Biochemist: How does a binder grip a surface where charged side chains lie right beside greasy ones? Covering a leucine pays, but burying an unpaired charge costs.

Structural biologist: That is the problem posed by this site on a nitrite/sulphite reductase 4Fe-4S domain-containing protein from Thermodesulfobacteriota. Every structure and binding effect we discuss is computed, not measured.

Biochemist: The binder is a nanobody, and numbering runs sequentially along each chain, with no antibody scheme.

Target: MCPGGIGELVLDGPLPYKVKVGISGCRICCCESLMRDIGLIAEKNGWRLSFGGNAASKPKVGELVADRLSDDEAVELIRKTLNYYLKTAKYNTRSARFMERFGIDELRKNVLE

Starting nanobody: EVKLVESGGGLVQPGGSLRLSCAASGSTHSIDILGWYRQTPGKQRDLVADISILGNAIYGDSVKGRFTISRDNTKNTVYLQMNSLKPEDTAVYYCYGRDFNGRPYWGQGTQVTVSS

Folding the sequences together gives this model.
């Protein structure tokens, strides 16, 4: 079941590239979700959100933004993550390439504070 | 490497209150979860409470409504306000941290004793 409000997200501008969202209810079966730009995995104590995955010719596993998220926290953190991405990335840059340059520590600094 | 240092333990009468503090130092940007476990002799450490970087708290059943966890991310410090203390709350309280890779960190422990 998706956290409510993902389909209703309002962003500060256009995305620099397409963003695919994957949602999994099981950590063991979550490989496809981790390969999406935005990945959500249901865990015992909430959602685990990853960013920067890529399933295409240069596969990359998304990096953990945060876990232990309620439905509302997950939706809001996706919004903050995508707003940071659209504000910071050059046009036509996939999230995976963006994360290779900027890194997970910089992302967390800008979206978790 | 992360280091966790607890303070605030001590002796208190039943019905009293204590406030525990735990300061995290070192590579603290990597710490996702901060919290408290407690242990009595011969038993495993039990979750008292923990709190995510976004403020989402989880409490053990025996402390709900009596204990409040809070976190100051600018000071990398977690606090546990313990009210309405009972003799069964007597334990060594350990600060607990977990980084974003799932690696746990433990403090040295602080004794809380609730006795007449």
């Amino acid at each position: 079941m998706c956290p409510g409000g993902i389909g209703e997200l309002v962003l500060d501008g256009p995305l620099p590239y397409k963003v695919k969202v994957g949602i999994s209810g099981c950590r063991i079966c979550c490989c496809e979700s981790l390969m999406r730009d935005i990945g959500l995995i249901a865990e015992k104590n909430g959602w685990r959100l990853s960013f920067g995955g890529n399933a295409a010719s240069k596969p990359k596993v998304g990096e953990l933004v945060a876990d232990r998220l309620s439905d509302d926290e997950a939706v809001e953190l996706i919004r903050k993550t995508l707003n940071y991405y659209l504000k910071t990335a050059k046009y036509n840059t996939r999230s995976a390439r963006f994360m290779e340059r900027f890194g997970i520590d910089e992302l967390r600094k800008n979206v978790l504070e | 490497e992360v280091k966790l240092v607890e303070s605030g333990g001590g002796l208190v009468q039943p019905g009293g209150s204590l406030r525990l503090s735990c300061a995290a130092s070192g590579s603290t940007h990597s710490i996702d979860i901060l919290g408290w476990y407690r242990q009595t002799p011969g038993k495993q450490r039990d979750l008292v409470a923990d709190i995510s970087i976004l403020g989402n708290a989880i409490y053990g059943d025996s402390v709900k409504g009596r204990f409040t966890i809070s976190r100051d991310n600018t000071k990398n410090t977690v606090y546990l306000q313990m009210n309405s203390l009972k003799p069964e709350d007597t334990a060594v309280y350990y600060c607990y941290g977990r980084d974003f890779n799932g690696r746990p960190y433990w403090g040295q422990g602080t004794q809380v004793t609730v006795s007449s």

The first mutant is I58V, in the nanobody's CDR2. What happens?

Structural biologist: I58 rests against the target's loop residues N45 and R68. Valine is disfavored by the calculation, with no reliable pose to inspect. Being a carbon shorter, it may not reach that loop as well.

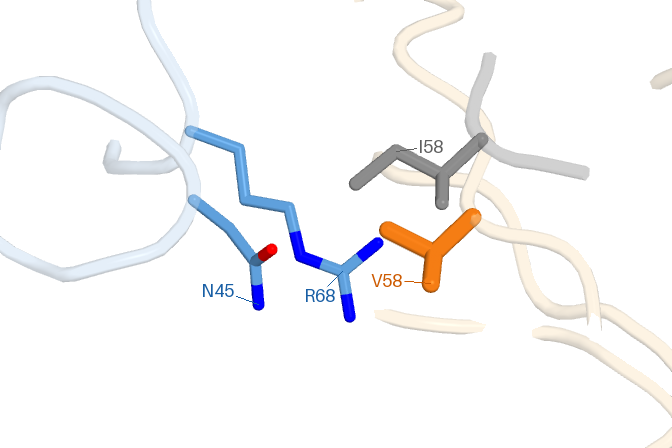
I58V near target N45 and R68, with the old side chain gray, the new one orange and target residues blue. Here and below, any dashes link polar atoms that lie close in one sampled model; the text follows the consensus of the predictions, so the two can differ.

Biochemist: What about I33Q, in CDR1?

Structural biologist: I33 also lies against target R68. The replacement is predicted to be deleterious, and the placement becomes uncertain. An amide may be a poor neighbor for the hydrocarbon part of arginine.

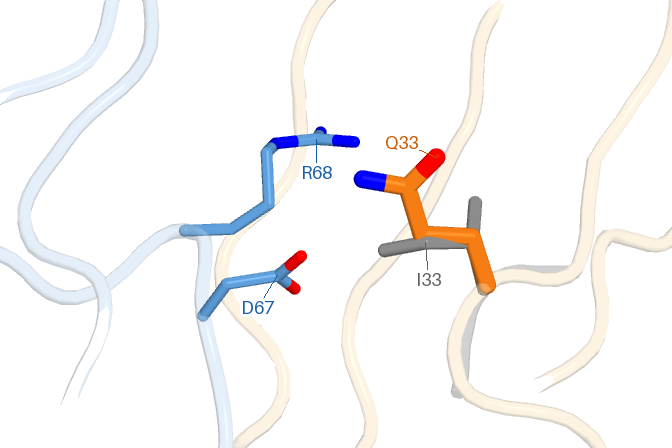
I33Q overlaid on the parent pose, with target D67 and R68.

Biochemist: And I53G, in CDR2?

Structural biologist: I53 contacts L112, on a target helix. The modelled interaction gets weaker, without a trustworthy pose. Glycine presumably gives up that nonpolar contact and may loosen the loop.

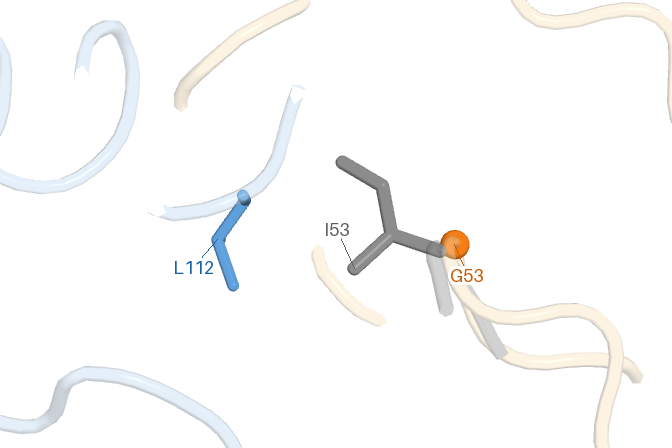
I53G beside target L112.

Biochemist: How does H29N+I33D+N56W fare?

Structural biologist: H29, in CDR1, grazes target D105, I33 touches R68, and N56, in CDR2, hydrogen-bonds to the R68 backbone. The mutant is a poorer predicted binder with no dependable geometry. Tryptophan may crowd the target loop, or position 33 may again resist a polar group, but the effects cannot be separated.

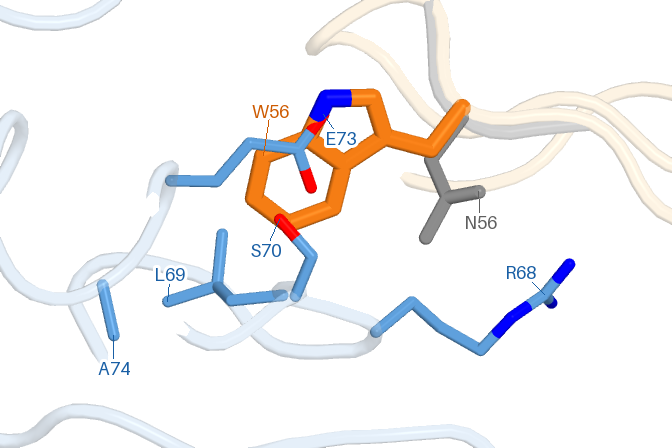
N56W overlaid on the parent pose, with target R68, L69, S70, E73 and A74.

Biochemist: What does H29F do?

Structural biologist: The histidine has only that marginal contact with D105. Phenylalanine is favored by the calculation, so this becomes the parent sequence. F29 settles against target K109 and L112, while the nanobody's N56 makes closer contact with R68. The nonpolar ring probably suits both the leucine and the carbon stem of the lysine.

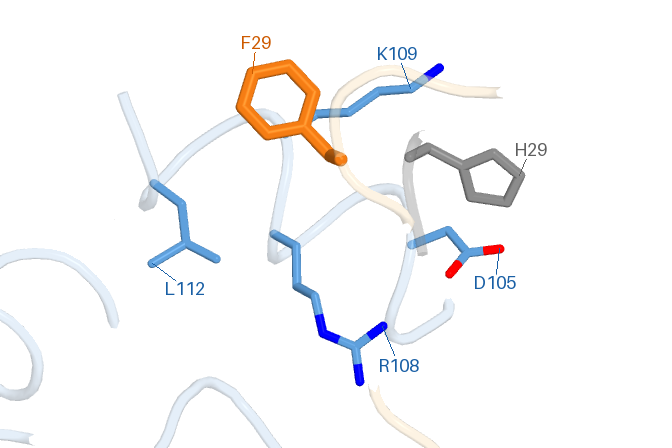
H29F with target D105, R108, K109 and L112.

Biochemist: With F29 in place, what about D32V in CDR1?

Structural biologist: D32 sits close to target D67, acid beside acid. Even so, valine is expected to hurt, and no clear pose emerges. Removing the repulsion is apparently not enough. Valine's short, branched shape may fit badly here.

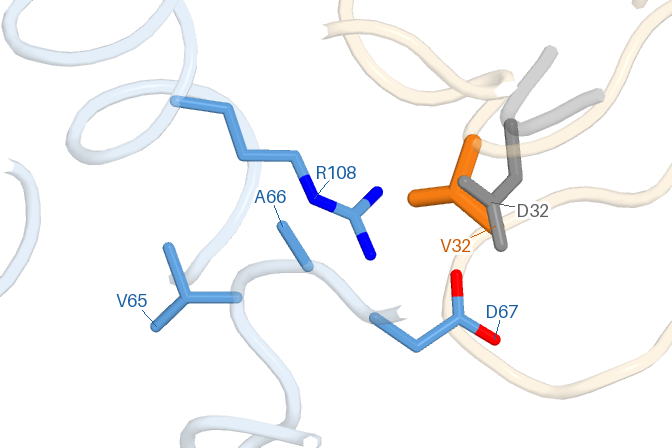
D32V with target V65, A66, D67 and R108.

Biochemist: Next is D50S+S52D+R98K.

Structural biologist: In CDR2, D50 forms a salt bridge with target R68, and S52 lies against the same arginine. In CDR3, R98 pairs with target D67. The modelled interaction gets much weaker, and the arrangement is unresolved. Charge pairs depend on geometry, so relocating the acid and swapping the base could disturb both.

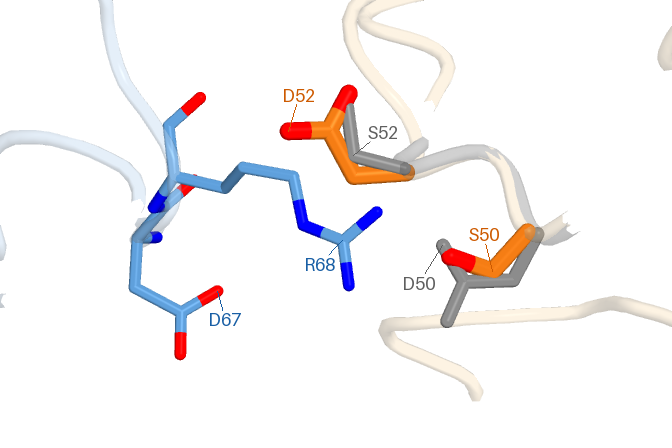
S52D and D50S overlaid on the parent pose, with target D67 and R68.

Biochemist: And F100D, in CDR3?

Structural biologist: F100 contacts the target's strand residue L64 and helix residue R108. Aspartate is predicted to be strongly deleterious, with no credible pose. An acid near arginine sounds attractive, but probably cannot make up for the ring's broad nonpolar surface.

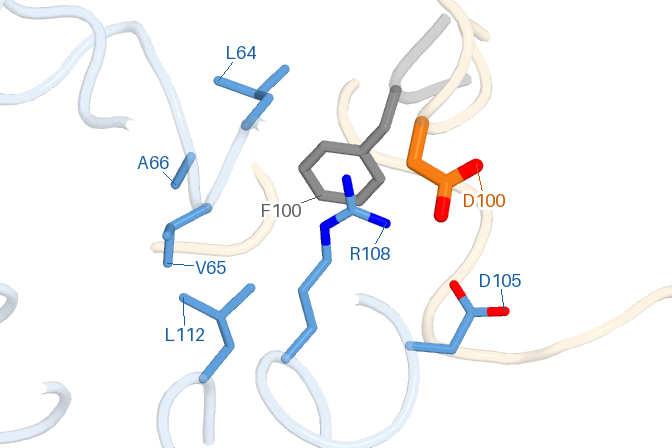
F100D overlaid on the parent pose, with target L64, V65, A66, D105, R108 and L112.

Biochemist: What comes of D50Y?

Structural biologist: D50 is the charge partner of target R68. This mutant is a far poorer predicted binder and cannot be placed reliably. Tyrosine removes the negative charge and adds bulk, and either could be responsible.

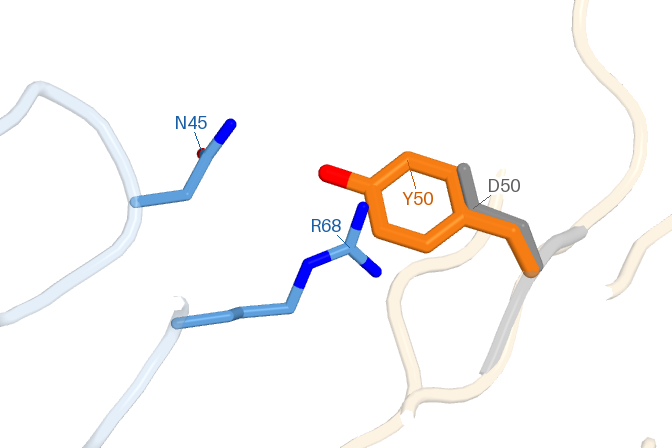
D50Y overlaid on the parent pose, with target N45 and R68.

Biochemist: How about L54P, in CDR2?

Structural biologist: L54 nestles against target L69 and L112. Proline is heavily disfavored by the calculation, and the pose is in doubt. It has less reach and constrains the backbone, so it may both uncover those leucines and distort the loop.

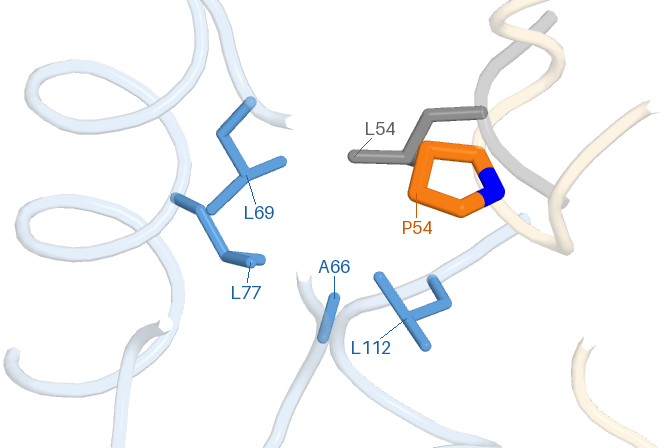
L54P with target A66, L69, L77 and L112.

Biochemist: Then F29L+I33N+F100Y?

Structural biologist: F29 lies on target K109 and L112, I33 now just brushes R68, and F100 meets L64 and R108. The combination is expected to hurt and gives no firm pose. A lost ring at 29 or added polarity at 33 or 100 might explain it.

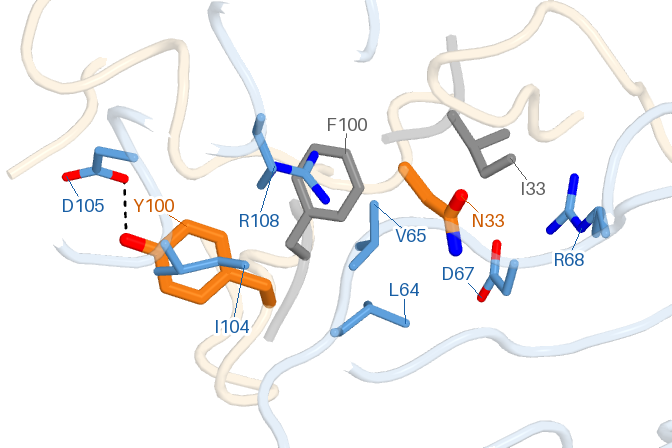
F100Y and I33N with target L64, V65, D67, R68, I104, D105 and R108.

Biochemist: And F29Y+D50N+F100Y?

Structural biologist: The phenylalanines have those same contacts, and D50 pairs with target R68. The modelled interaction gets weaker, leaving the contacts unreadable. Asparagine cannot form a salt bridge, which is a plausible cause, though the new hydroxyls may contribute.

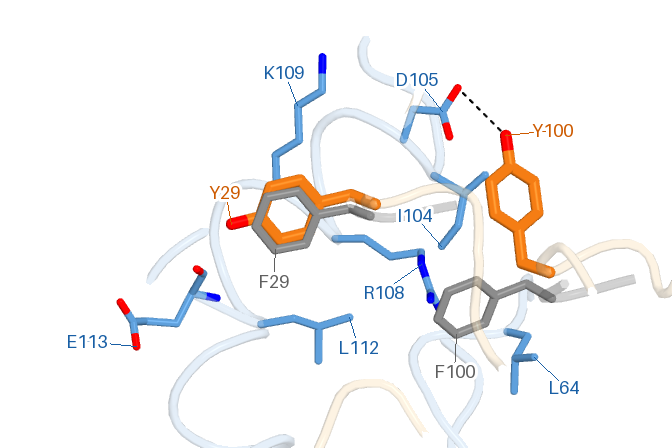
F100Y and F29Y with target L64, I104, D105, R108, K109, L112 and E113.

Biochemist: What about D50N+L54F+F100W?

Structural biologist: D50 pairs with target R68, L54 covers L69 and L112, and F100 touches L64 and R108. The set is predicted to be very deleterious, with no convincing pose. The larger rings may crowd the interface on top of the lost charge.

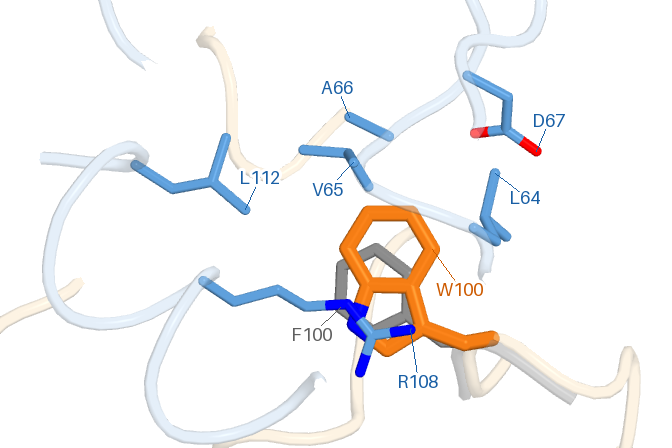
F100W overlaid on the parent pose, with target L64, V65, A66, D67, R108 and L112.

Biochemist: How does D32L fare?

Structural biologist: D32 still faces the like charge of target D67. Leucine is predicted to be beneficial and joins F29 in the parent sequence. L32 rests on the target's strand residue A66. The nanobody's F100 shifts from L64 to L112, and its S52 eases away from R68. Valine also removes the charge, so the advantage likely depends on leucine's reach or shape.

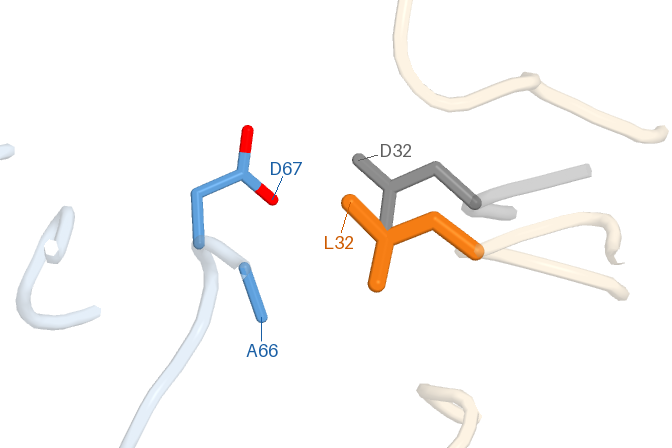
D32L with target A66 and D67.

Biochemist: What does D50Y do in this background?

Structural biologist: D50 remains salt-bridged to target R68. Tyrosine is again expected to hurt badly, with no secure placement. L32 apparently cannot compensate for the lost acid or the extra bulk.

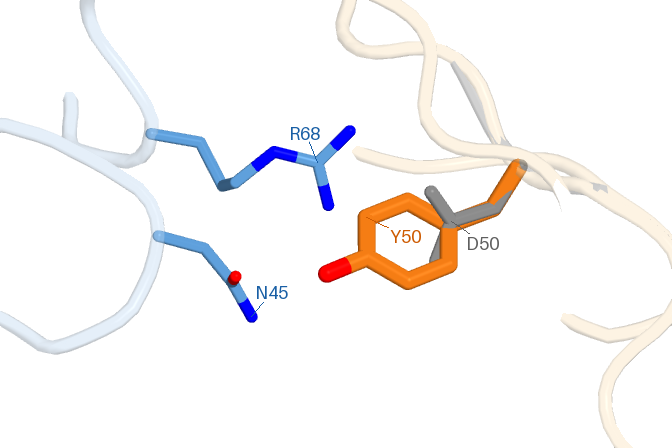
D50Y overlaid on the parent pose, with target N45 and R68.

Biochemist: Now D50E+S52G+L54M, all in CDR2.

Structural biologist: D50 pairs with target R68, S52 skims it, and L54 contacts L69, E73 and L112. The mutant is a better predicted binder, and all three replacements enter the parent sequence.

E50 keeps the salt bridge, G52 stays marginal, and M54 extends the leucine's contacts to target L77. The nanobody's N56 gains contact with S70 and a backbone hydrogen bond to E73, while losing one of its hydrogen bonds to R68. L32 now touches D67, and I58 leaves R68. Flexible methionine may fill the nonpolar patch better while glutamate preserves the charge, but no replacement can be credited alone.

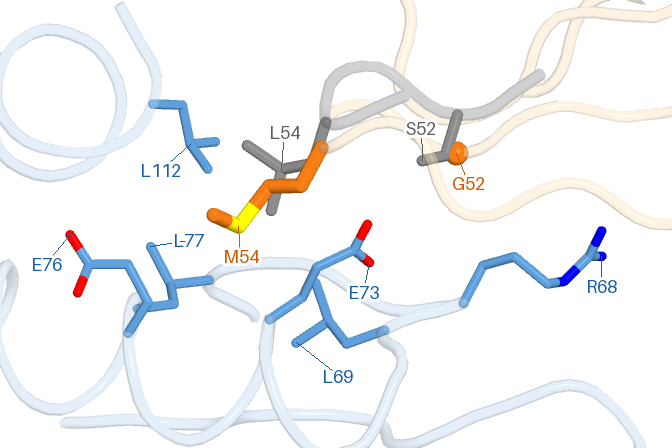
L54M and S52G with target R68, L69, E73, E76, L77 and L112.

Biochemist: What happens with I58V+R98F+F100L?

Structural biologist: I58 touches target N45, R98 pairs with D67 despite lying near the positive R68, and F100 rests on R108 and L112. The mutant is strongly disfavored by the calculation, and its pose is unreliable. Losing the salt bridge and shrinking the other side chains could all matter. Only I58V has a result of its own, unfavorable in the starting background.

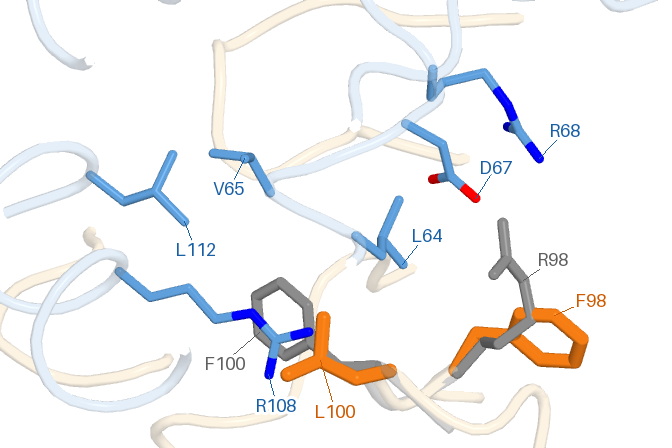
F100L and R98F overlaid on the parent pose, with target L64, V65, D67, R68, R108 and L112.

Biochemist: And F29M+N56L+F100L?

Structural biologist: F29 spans target R108, K109 and L112, and F100 touches R108 and L112. N56 hydrogen-bonds to the backbones of N45 and R68, contacts S70 and has the backbone bond to E73. The modelled interaction gets far weaker.

M29 merely grazes R108 and K109, and L100 retains only R108, so both lose L112. L56 touches R68 and S70 and keeps the E73 bond, but loses the hydrogen bonds to N45 and R68. The nanobody's L32 moves from D67 to L64. The loss of ring contacts and polar anchoring together probably explains the result.

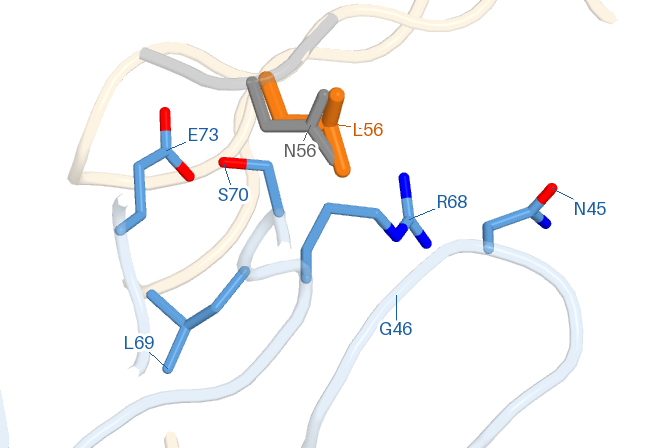
N56L with target N45, G46, R68, L69, S70 and E73.

Biochemist: Which design comes out best overall?

Structural biologist: The one carrying H29F+D32L+D50E+S52G+L54M. It is a far better predicted binder than the start, although confidence in its modelled interface is only moderate.

Final nanobody: EVKLVESGGGLVQPGGSLRLSCAASGSTFSILILGWYRQTPGKQRDLVAEIGIMGNAIYGDSVKGRFTISRDNTKNTVYLQMNSLKPEDTAVYYCYGRDFNGRPYWGQGTQVTVSS

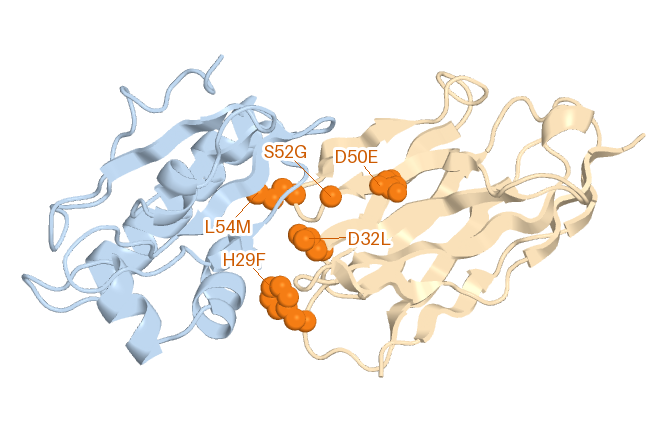
The final complex, with the target pale blue, the nanobody pale orange and side chains that differ from the start as orange spheres.

Biochemist: So what does this target want from a binder?

Structural biologist: The predictions favor nonpolar cover around target L112, supplied by the nanobody's F29, I53, M54 and F100. The rings also lie against R108, and the methionine reaches L69 and L77. Along the target's loops, they favor an acid at binder position 50 for R68, arginine at 98 for D67, and asparagine at 56 for backbone hydrogen bonds. Leucine at 32 suits A66, and isoleucines at 33 and 58 flank R68 and N45. The evidence for R98, N56, E50, G52 and M54 comes only from combined replacements and modelled contacts.

The predictions argue against losing the acid at 50, glutamine at 33, valine at 32 or 58, glycine at 53, proline at 54 and aspartate at 100. In these models, a nearby arginine does not always call for an acid, and a nonpolar side chain needs the shape to fit its place.